Side-chain replacements in a nanobody designed against a CopY family transcriptional regulator

Target, a CopY family transcriptional regulator: MPNLGELERSVMNVLWDAADPLSVREVQDALGDRDLAYTTVMTVLDRLGGKDMVDRERDGRAFRYVARMTRDAATSEVLHAALDASGDRTSALLHFARTVDPSEAAALRAVLAEIEAADDSA

Starting nanobody: ELQLVESGGGLVQAGGSLTVSCAASGFIVGNYIMHWSRQAPGKERELVATILINGFTRYADTVKGRFTISRDNAKNTLYLQMNSLKPEDTAMYYCARSSSLDGEGAYWGQGTQVTVSG

Predicted complex (target, then binder):
Amino acid sequence: MPNLGELERSVMNVLWDAADPLSVREVQDALGDRDLAYTTVMTVLDRLGGKDMVDRERDGRAFRYVARMTRDAATSEVLHAALDASGDRTSALLHFARTVDPSEAAALRAVLAEIEAADDSA
Amino acid sequence: ELQLVESGGGLVQAGGSLTVSCAASGFIVGNYIMHWSRQAPGKERELVATILINGFTRYADTVKGRFTISRDNAKNTLYLQMNSLKPEDTAMYYCARSSSLDGEGAYWGQGTQVTVSG
Repeated sequence: MPNLGELERSVMNVLWDAADPLSVREVQDALGDRDLAYTTVMTVLDRLGGKDMVDRERDGRAFRYVARMTRDAATSEVLHAALDASGDRTSALLHFARTVDPSEAAALRAVLAEIEAADDSA
Repeated sequence: ELQLVESGGGLVQAGGSLTVSCAASGFIVGNYIMHWSRQAPGKERELVATILINGFTRYADTVKGRFTISRDNAKNTLYLQMNSLKPEDTAMYYCARSSSLDGEGAYWGQGTQVTVSG
């Protein structure tokens, strides 16, 4: 996930929460408490397209937009970018690991065990 | 780190069916928009099928109704089921993770050859 402004994140959250691809109007309606102009929403969606966060498809005379990756995948990309930027991925990971709460630690342990089991069956 | 390995290609009679597979490593196929593309000798690469993160699918007009894209997140594998194959479907088939709105993707595999005789 590239650096997203607050409005860009709000638009992405709308797309991630949607069951279907959305038109500019549908995104605008979902953010209705912000009183955003149609053209503002369209500009943000175009900007997100330039950041490889959304795809669009033509539906008649309009476009419908969809997130290109899940929220979790986008979050994972941000984490990897932060590790790459740290200068010492291992040190950063160890420092982070010492700050996770017990439920997070249990989830990580479970996933790592699954990965090790899959490698052993090969 | 990121790999896509296509397989399942081969020689098939016109009118026949074939499924090609794409095993991914380094990412989860269900978390990204995925494509199948194909390239016949002397021709440009053509987008064939797309599957969105929400499961919606799109197809080129030339294959609509005959081909089905799907994925299996447990096996981290993308599939293309091809039915009613025609000689014109002969091509190298590639899977890709989408990188643009125009359907271009990052192609990390060698592709799998499908040859339709007949």

The site on the target comprised two loops, Ala18 to Pro21 and Arg68 to Thr70, the strand residues Asp55 to Glu57, Val66 and Ala67, and the helical residues Leu15, Trp16, Ala73 and Glu77. Of the nanobody's binding loops, CDR1 lay against target Val66, Met69, Thr70, Ala73 and Glu77. CDR2 met target Ala19, Asp20, Glu57, Met69 and Thr70, and CDR3 reached target Arg68. Residues were numbered sequentially along each chain, not by an antibody scheme. All structures and binding effects described here were computed, and none was measured in a laboratory.

1. Replacing leucine 101 with proline in CDR3 left predicted affinity about the same. Leucine had only grazed target Asp55 and Arg56, and proline was just as lightly engaged with target Arg68. Elsewhere, binder Arg58 gained contacts along target Asp55 to Glu57, including a salt bridge to Asp55, while binder Asn54 lost its hydrogen bond to target Ala19. These shifts may have offset one another. The starting design was retained.

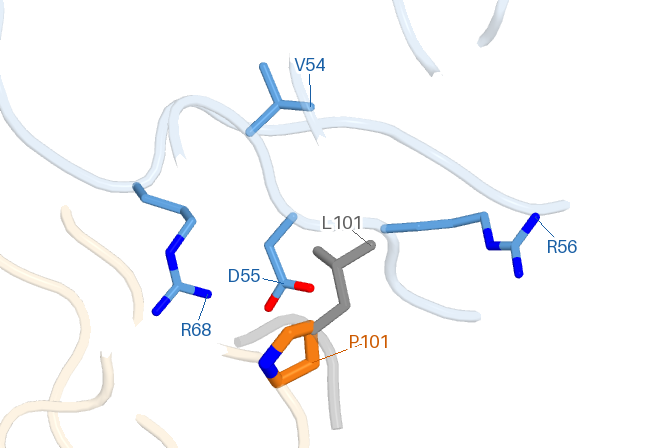
Leucine 101 to proline, with the old side chain in gray, the new one in orange, and target Val54, Asp55, Arg56 and Arg68 in blue. In every panel, a dashed line is a polar contact in that particular model; the text goes by what most predictions agree on, which may be fewer bonds.

2. Changing asparagine 54 to isoleucine in CDR2 was predicted to be harmful. Asparagine had formed a hydrogen bond to the backbone of target Ala19. The candidate could not be placed reliably on the target, so its contacts were unknown, but a branched hydrocarbon probably made a poor partner for an exposed, polar backbone. The replacement was dropped.

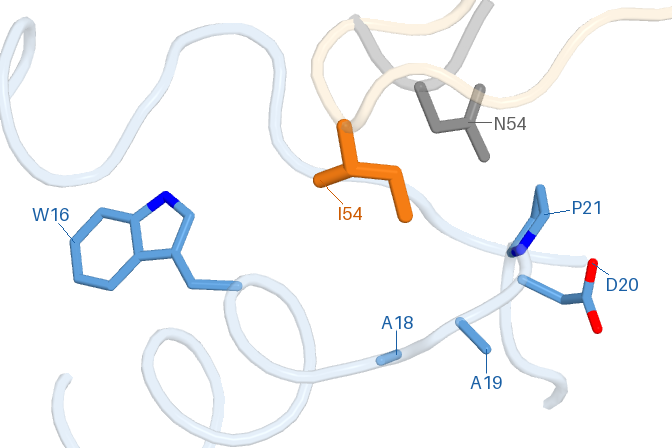
Asparagine 54 to isoleucine, shown with target Trp16 and Ala18 to Pro21.

3. With asparagine 31 changed to valine in CDR1, predicted affinity fell. Asparagine had rested against target Thr70 and Ala73, holding Thr70 by both a backbone-to-backbone and a side-chain hydrogen bond. No dependable arrangement emerged for the candidate. Valine's side chain cannot form hydrogen bonds, which may have accounted for the loss, and asparagine stayed.

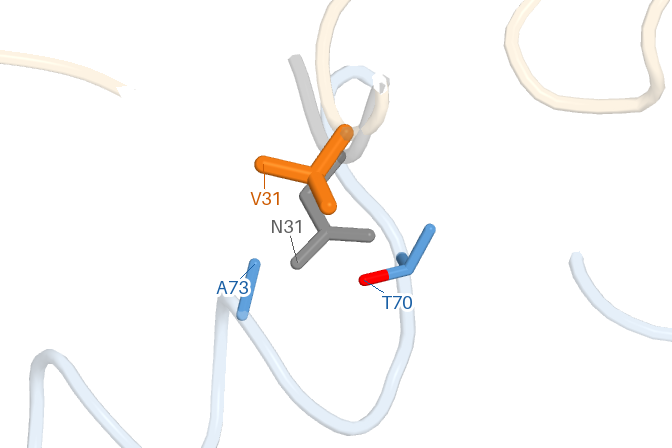
Asparagine 31 to valine, shown with target Thr70 and Ala73.

4. Tyrosine 32 to asparagine, also in CDR1, made the nanobody less likely to bind, by the model. Tyrosine had lain against target Met69 and Ala73 and formed a hydrogen bond to target Glu77. The candidate's position on the target was uncertain, though asparagine was presumably too short and polar to cover the same surface. The starting design remained the best so far.

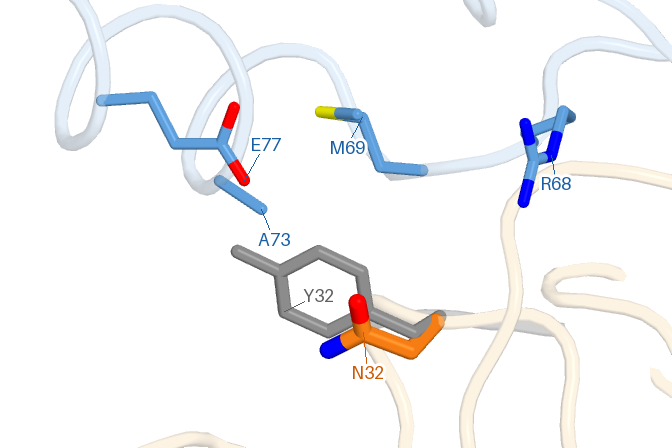
Tyrosine 32 to asparagine, overlaid on the earlier design's pose, with target Arg68, Met69, Ala73 and Glu77.

5. Replacing asparagine 54 with glutamine increased predicted affinity. The residue's hydrogen bond moved from the backbone of target Ala19 to that of neighbouring Ala18. Glutamine keeps the amide that isoleucine lacked and adds a methylene group, so it may have reached this target loop more comfortably. This candidate became the best design so far.

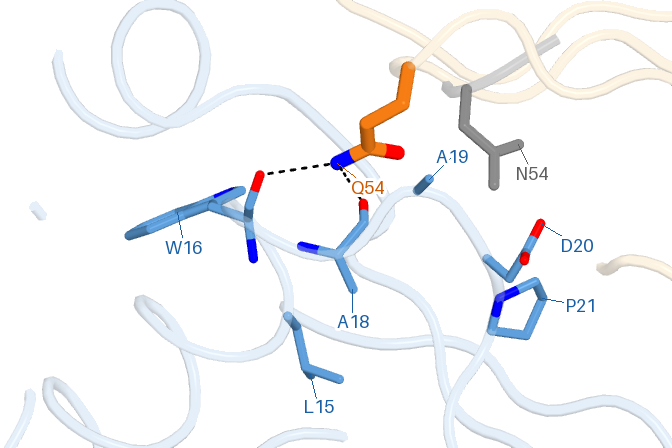
Asparagine 54 to glutamine, shown with target Leu15, Trp16 and Ala18 to Pro21.

6. Asparagine 31 to aspartate was predicted to stabilize the complex. Aspartate, nearly identical in shape, preserved the hydrogen bonds to target Thr70 and the packing against Thr70 and Ala73. Elsewhere, binder Ile33 came against target Arg68, and the backbone of binder Ser99 gained a hydrogen bond to it. Binder Gln54 lost its bond to target Ala18, and binder Arg58 its contact with target Pro21. The negative charge or the small rearrangement may have helped, but the contacts did not settle the cause. Asp31 was carried forward with Gln54.

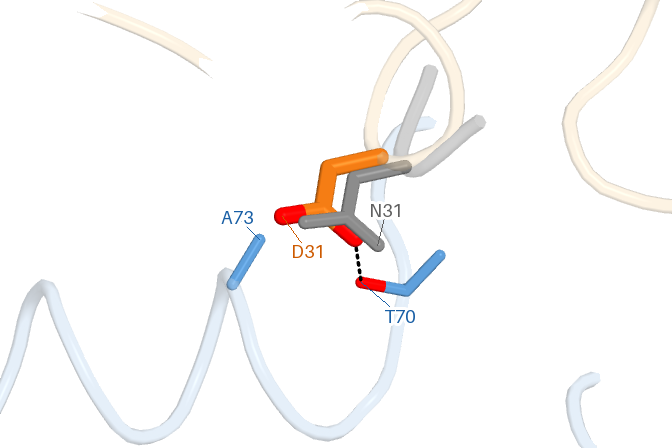
Asparagine 31 to aspartate beside target Thr70 and Ala73.

7. When aspartate 31 was changed to glutamate, predicted affinity fell sharply. The backbone bond to target Thr70 and the packing against Thr70 and Ala73 survived, but the side-chain hydrogen bond did not. Because the charge was unchanged, the likely fault was length, with the extra methylene carrying the carboxylate out of bonding position. Aspartate was kept.

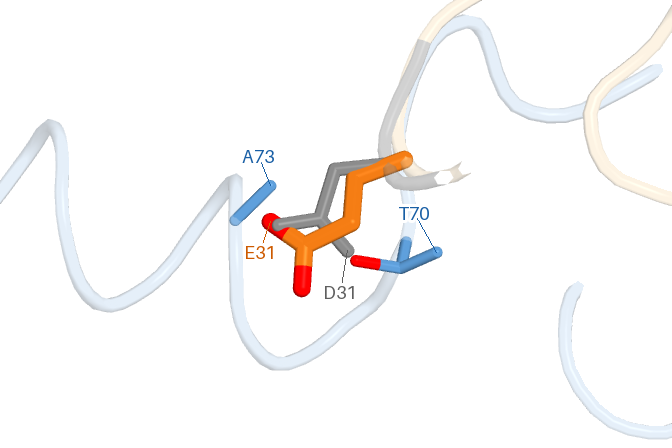
Aspartate 31 to glutamate beside target Thr70 and Ala73.

8. Tyrosine 32 to leucine was predicted to destabilize the complex severely. In the best design so far, tyrosine covered target Met69 and Ala73, although it no longer bonded to Glu77. Leucine reached only Met69. Binder Asp31 also stopped packing against target Thr70, and binder Leu101 lost the backbone hydrogen bond and packing it had by then made with target Asp55. Hydrophobicity alone thus seemed insufficient, and the broad ring may have helped seat both CDR1 and CDR3. Tyrosine was retained.

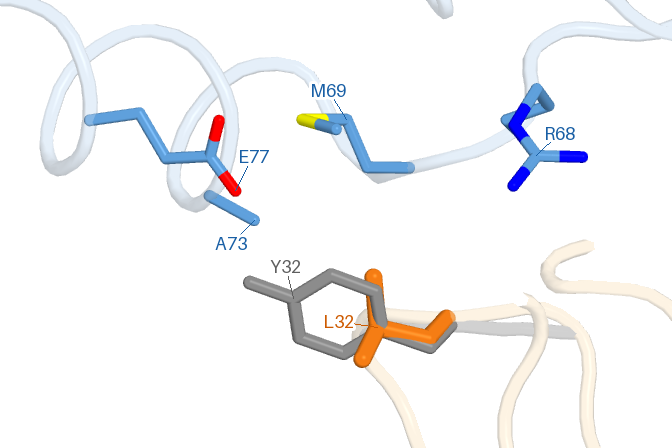
Tyrosine 32 to leucine, shown with target Arg68, Met69, Ala73 and Glu77.

9. Changing glycine 30 to tyrosine in CDR1 was predicted to be harmless, with no clear gain. Both residues merely brushed target Thr70. The position appeared to sit at the rim of the interface, where a large ring had room but little to pack against. The replacement was not adopted.

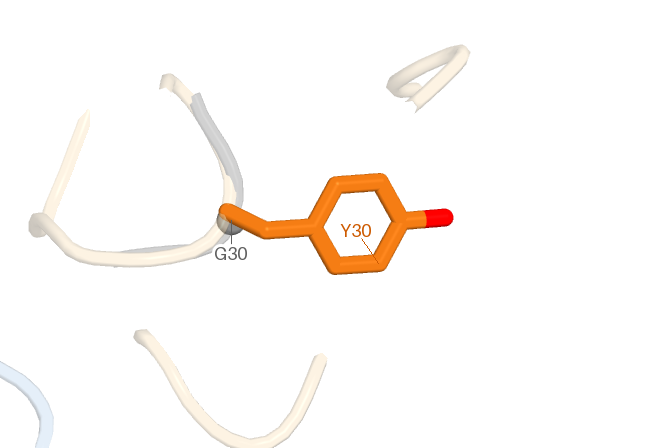
Glycine 30 to tyrosine, with no target residue near enough to be drawn.

10. Arginine 58 to serine in CDR2, together with leucine 101 to arginine, decreased predicted affinity. Binder Arg58 had formed a salt bridge with target Glu57, while binder Leu101 had lain along target Asp55, Arg56 and Glu57 and bonded through its backbone to Asp55. Neither new residue kept a stable contact, even though the new arginine was opposite in charge to the strand's acids. Losing hold of this strand probably explained the decrease, but the cost could not be divided between the replacements. Both were dropped.

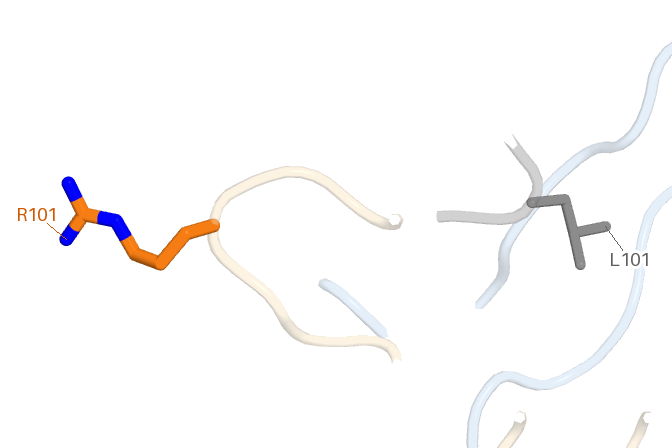
Leucine 101 to arginine, with the old binder overlaid on the new pose and no target residue near enough to be drawn.

11. With aspartate 31 replaced by serine, the nanobody was less likely to bind, by the model. Only the backbone-to-backbone bond with target Thr70 remained at this position. Although polar, serine was apparently too short to supply the side-chain hydrogen bond or to fill the space against target Thr70 and Ala73. The best design so far was unchanged.

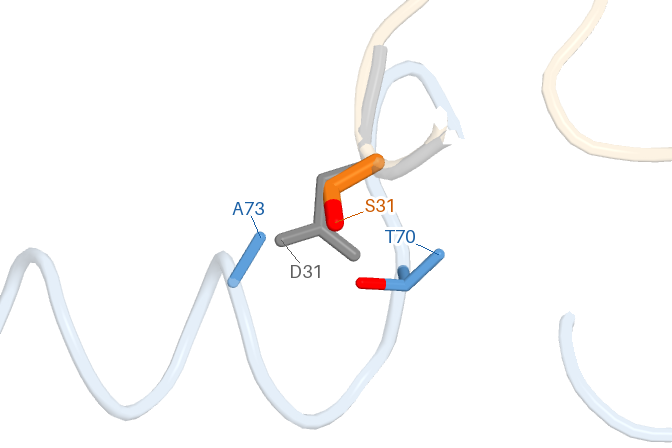
Aspartate 31 to serine, shown with target Thr70 and Ala73.

12. Combining aspartate 31 to tyrosine with leucine 52 to valine in CDR2 was predicted to be very harmful. Aspartate had been closely engaged with target Thr70 and Ala73, whereas leucine had only skimmed target Pro21 and Val66. The model gave no trustworthy placement for the candidate. Earlier results made the bulky ring at position 31 the likelier cause, but the valine was never tested alone. Neither replacement was kept.

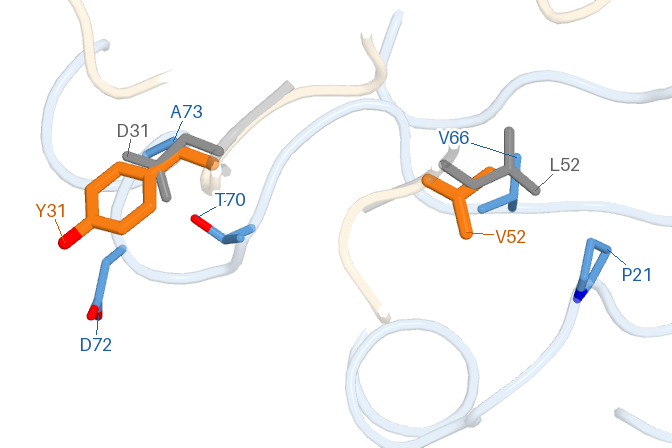
Aspartate 31 to tyrosine and leucine 52 to valine, with target Pro21, Val66, Thr70, Asp72 and Ala73.

13. Serine 100 to lysine in CDR3 lowered predicted affinity. Serine had made marginal contact with target Asp55. Lysine found no lasting partner, and its binder neighbour Leu101 ceased to pack against that aspartate. The long, charged side chain may have disturbed the loop without contributing anything in return. Serine stayed.

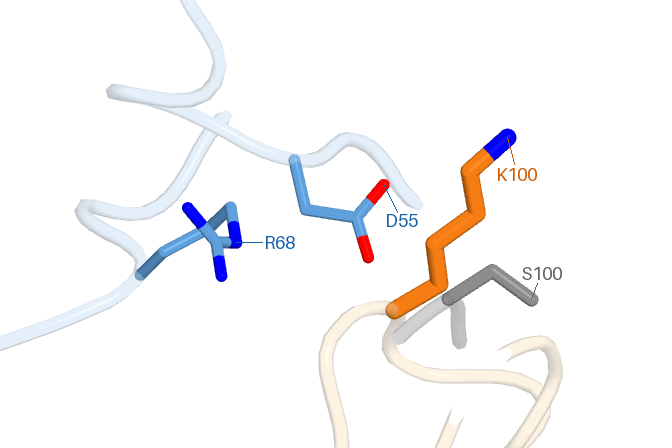
Serine 100 to lysine, shown with target Asp55 and Arg68.

14. When tyrosine 32 to isoleucine was paired with isoleucine 53 to valine in CDR2, predicted affinity decreased greatly. Position 32 gave up target Met69 and Ala73 for a faint contact with Arg68. Position 53, which had spanned target Ala67, Met69 and Thr70, retained only Met69. Packing was also lost between binder Asp31 and target Thr70, and between binder Leu101 and target Asp55. The smaller side chains probably left the surface around Met69 poorly covered, though their separate effects were unresolved. The pair was discarded.

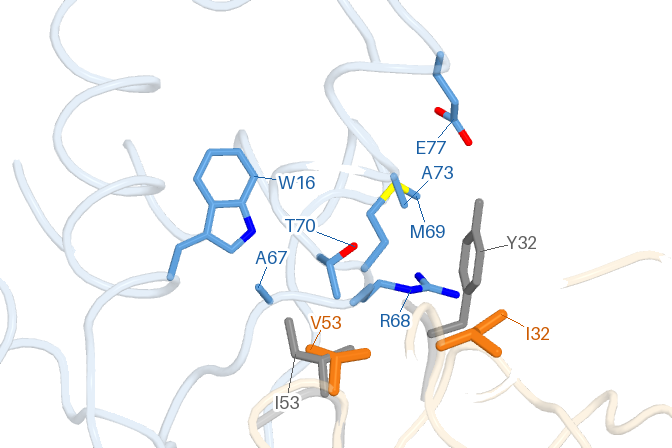
Tyrosine 32 to isoleucine and isoleucine 53 to valine, with target Trp16, Ala67 to Thr70, Ala73 and Glu77.

15. Replacing serine 100 with arginine was predicted to destabilize the complex. Where serine had scarcely reached target Asp55, arginine formed a salt bridge with target Asp52, but binder Leu101 lost its backbone hydrogen bond to Asp55. As with lysine, a long basic residue here seemed to loosen its neighbour's hold. Salt bridges exposed to water are often worth little, and this one may have been too weak to compensate. Serine was again retained.

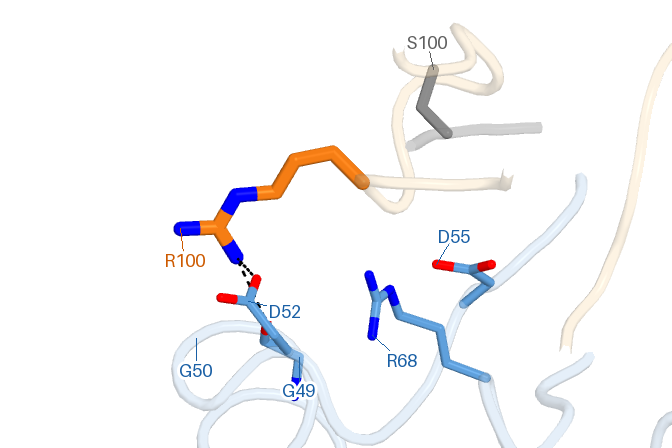
Serine 100 to arginine, shown with target Gly49, Gly50, Asp52, Asp55 and Arg68.

16. A candidate carrying isoleucine 33 to histidine in CDR1 and serine 99 to isoleucine in CDR3 was less likely to bind, by the model. Position 33 exchanged packing against target Arg68 for packing against Val66 and a hydrogen bond to the backbone of Ala67. Position 99 kept its backbone bond to target Arg68. These contacts did not explain the decline or show which replacement caused it, and neither was carried forward.

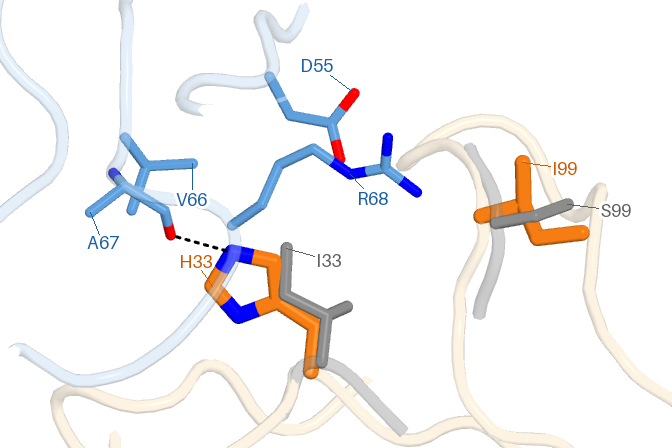
Isoleucine 33 to histidine and serine 99 to isoleucine, with target Asp55, Val66, Ala67 and Arg68.

17. Aspartate 31 to leucine produced a steep fall in predicted affinity. The candidate had no well-defined position on the target, so its contacts could not be read. Leucine resembles aspartate in outline, but it lacks the charge and the oxygens needed for the side-chain bond to target Thr70, which suggested that shape alone was not enough. Aspartate remained.

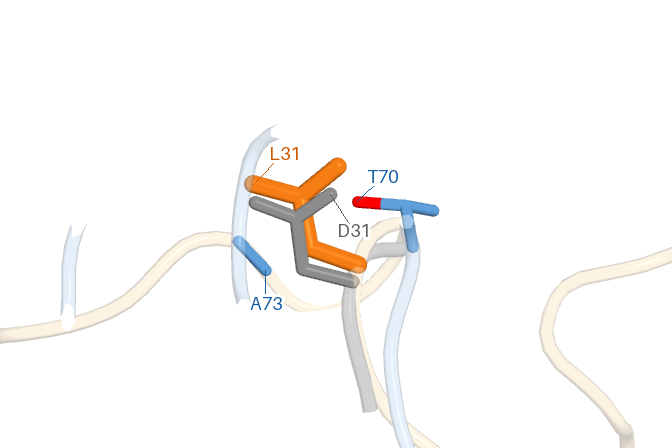
Aspartate 31 to leucine, shown with target Thr70 and Ala73.

18. With glycine 30 changed to lysine and phenylalanine 56 to threonine, predicted affinity rose. Lysine, like glycine, only grazed target Thr70. In CDR2, phenylalanine had lain across target Ala19, Asp20 and Pro21, whereas threonine formed hydrogen bonds to the Ala19 backbone and to Asp20. Binder Gln54 also settled against target Ala19, while binder Ser99 lost its backbone bond to target Arg68. A small hydroxyl side chain plausibly suited this acidic loop better than a nonpolar ring, although this candidate alone could not separate the replacements. It became the best design so far.

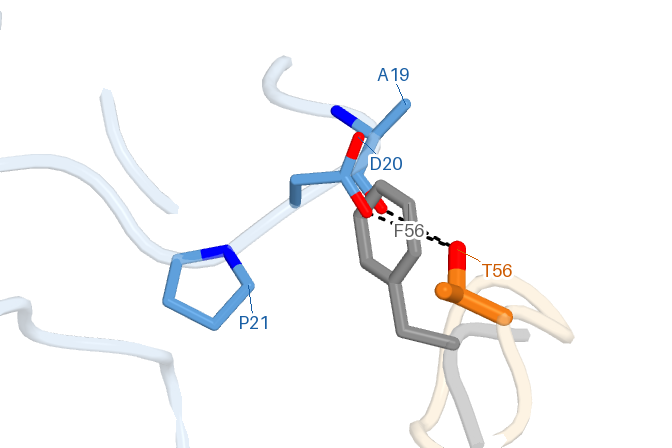
Phenylalanine 56 to threonine beside target Ala19, Asp20 and Pro21.

19. Returning lysine 30 to glycine left predicted affinity essentially unchanged. Contact with target Thr70 was marginal with either residue. Because this candidate still carried binder Thr56, it pointed to threonine as the source of the preceding gain, in agreement with the neutral result for tyrosine at position 30. The design with Lys30 was retained.

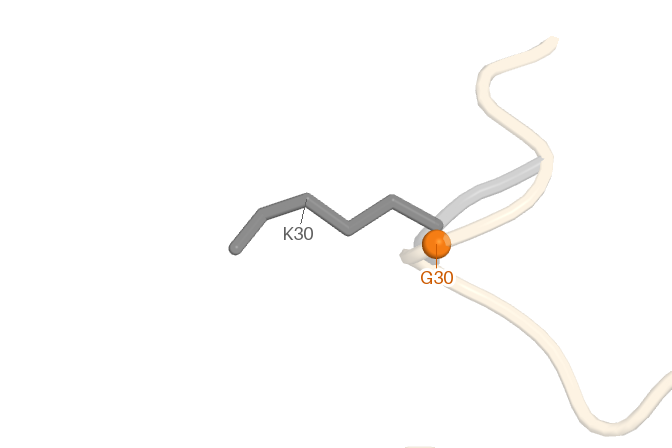
Lysine 30 to glycine, with no target residue near enough to be drawn.

The best design overall was candidate 18: ELQLVESGGGLVQAGGSLTVSCAASGFIVKDYIMHWSRQAPGKERELVATILIQGTTRYADTVKGRFTISRDNAKNTLYLQMNSLKPEDTAMYYCARSSSLDGEGAYWGQGTQVTVSG

It differed from the start by glycine 30 to lysine, asparagine 31 to aspartate, asparagine 54 to glutamine and phenylalanine 56 to threonine. Its predicted affinity was far higher than that of the starting nanobody, and its interface was modelled with moderate confidence.

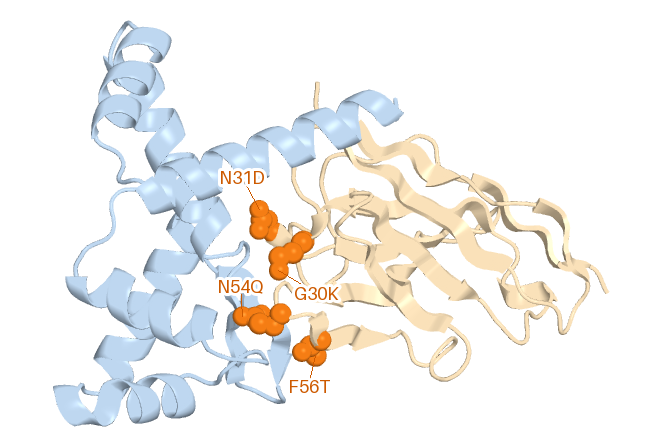
The whole final complex, with the target in pale blue, the binder in pale orange and the side chains that differ from the start as orange spheres.

Taken together, the predictions favored a binder that fitted closely around target Met69, Thr70 and Ala73. Binder position 31 did best with aspartate, whose length and polarity allowed it both to pack and to bond to Thr70. Asparagine made the same contacts but ranked lower, and shorter, longer or nonpolar side chains were disfavored. Position 32 favored tyrosine's broad ring over the smaller residues tried. Binder Ile53 and Ile33 extended the packing over target Ala67 to Thr70, although each was replaced only as part of a pair.

Opposite the target loop from Ala18 to Pro21, the predictions favored neutral polar side chains, glutamine at binder position 54 and threonine at 56, with binder Leu52 resting against target Pro21. Along the target strand from Asp55 to Glu57, binder Arg58 supplied a salt bridge and Leu101 supplied packing. Replacing both was predicted to be harmful, though proline at 101 was tolerated in the starting design. Position 30 accepted glycine, tyrosine and lysine alike. The changes to avoid, by the model, were nonpolar residues at binder positions 31 and 54, loss of the ring at 32, and long basic side chains in place of serine at 100, even where one offered a new salt bridge.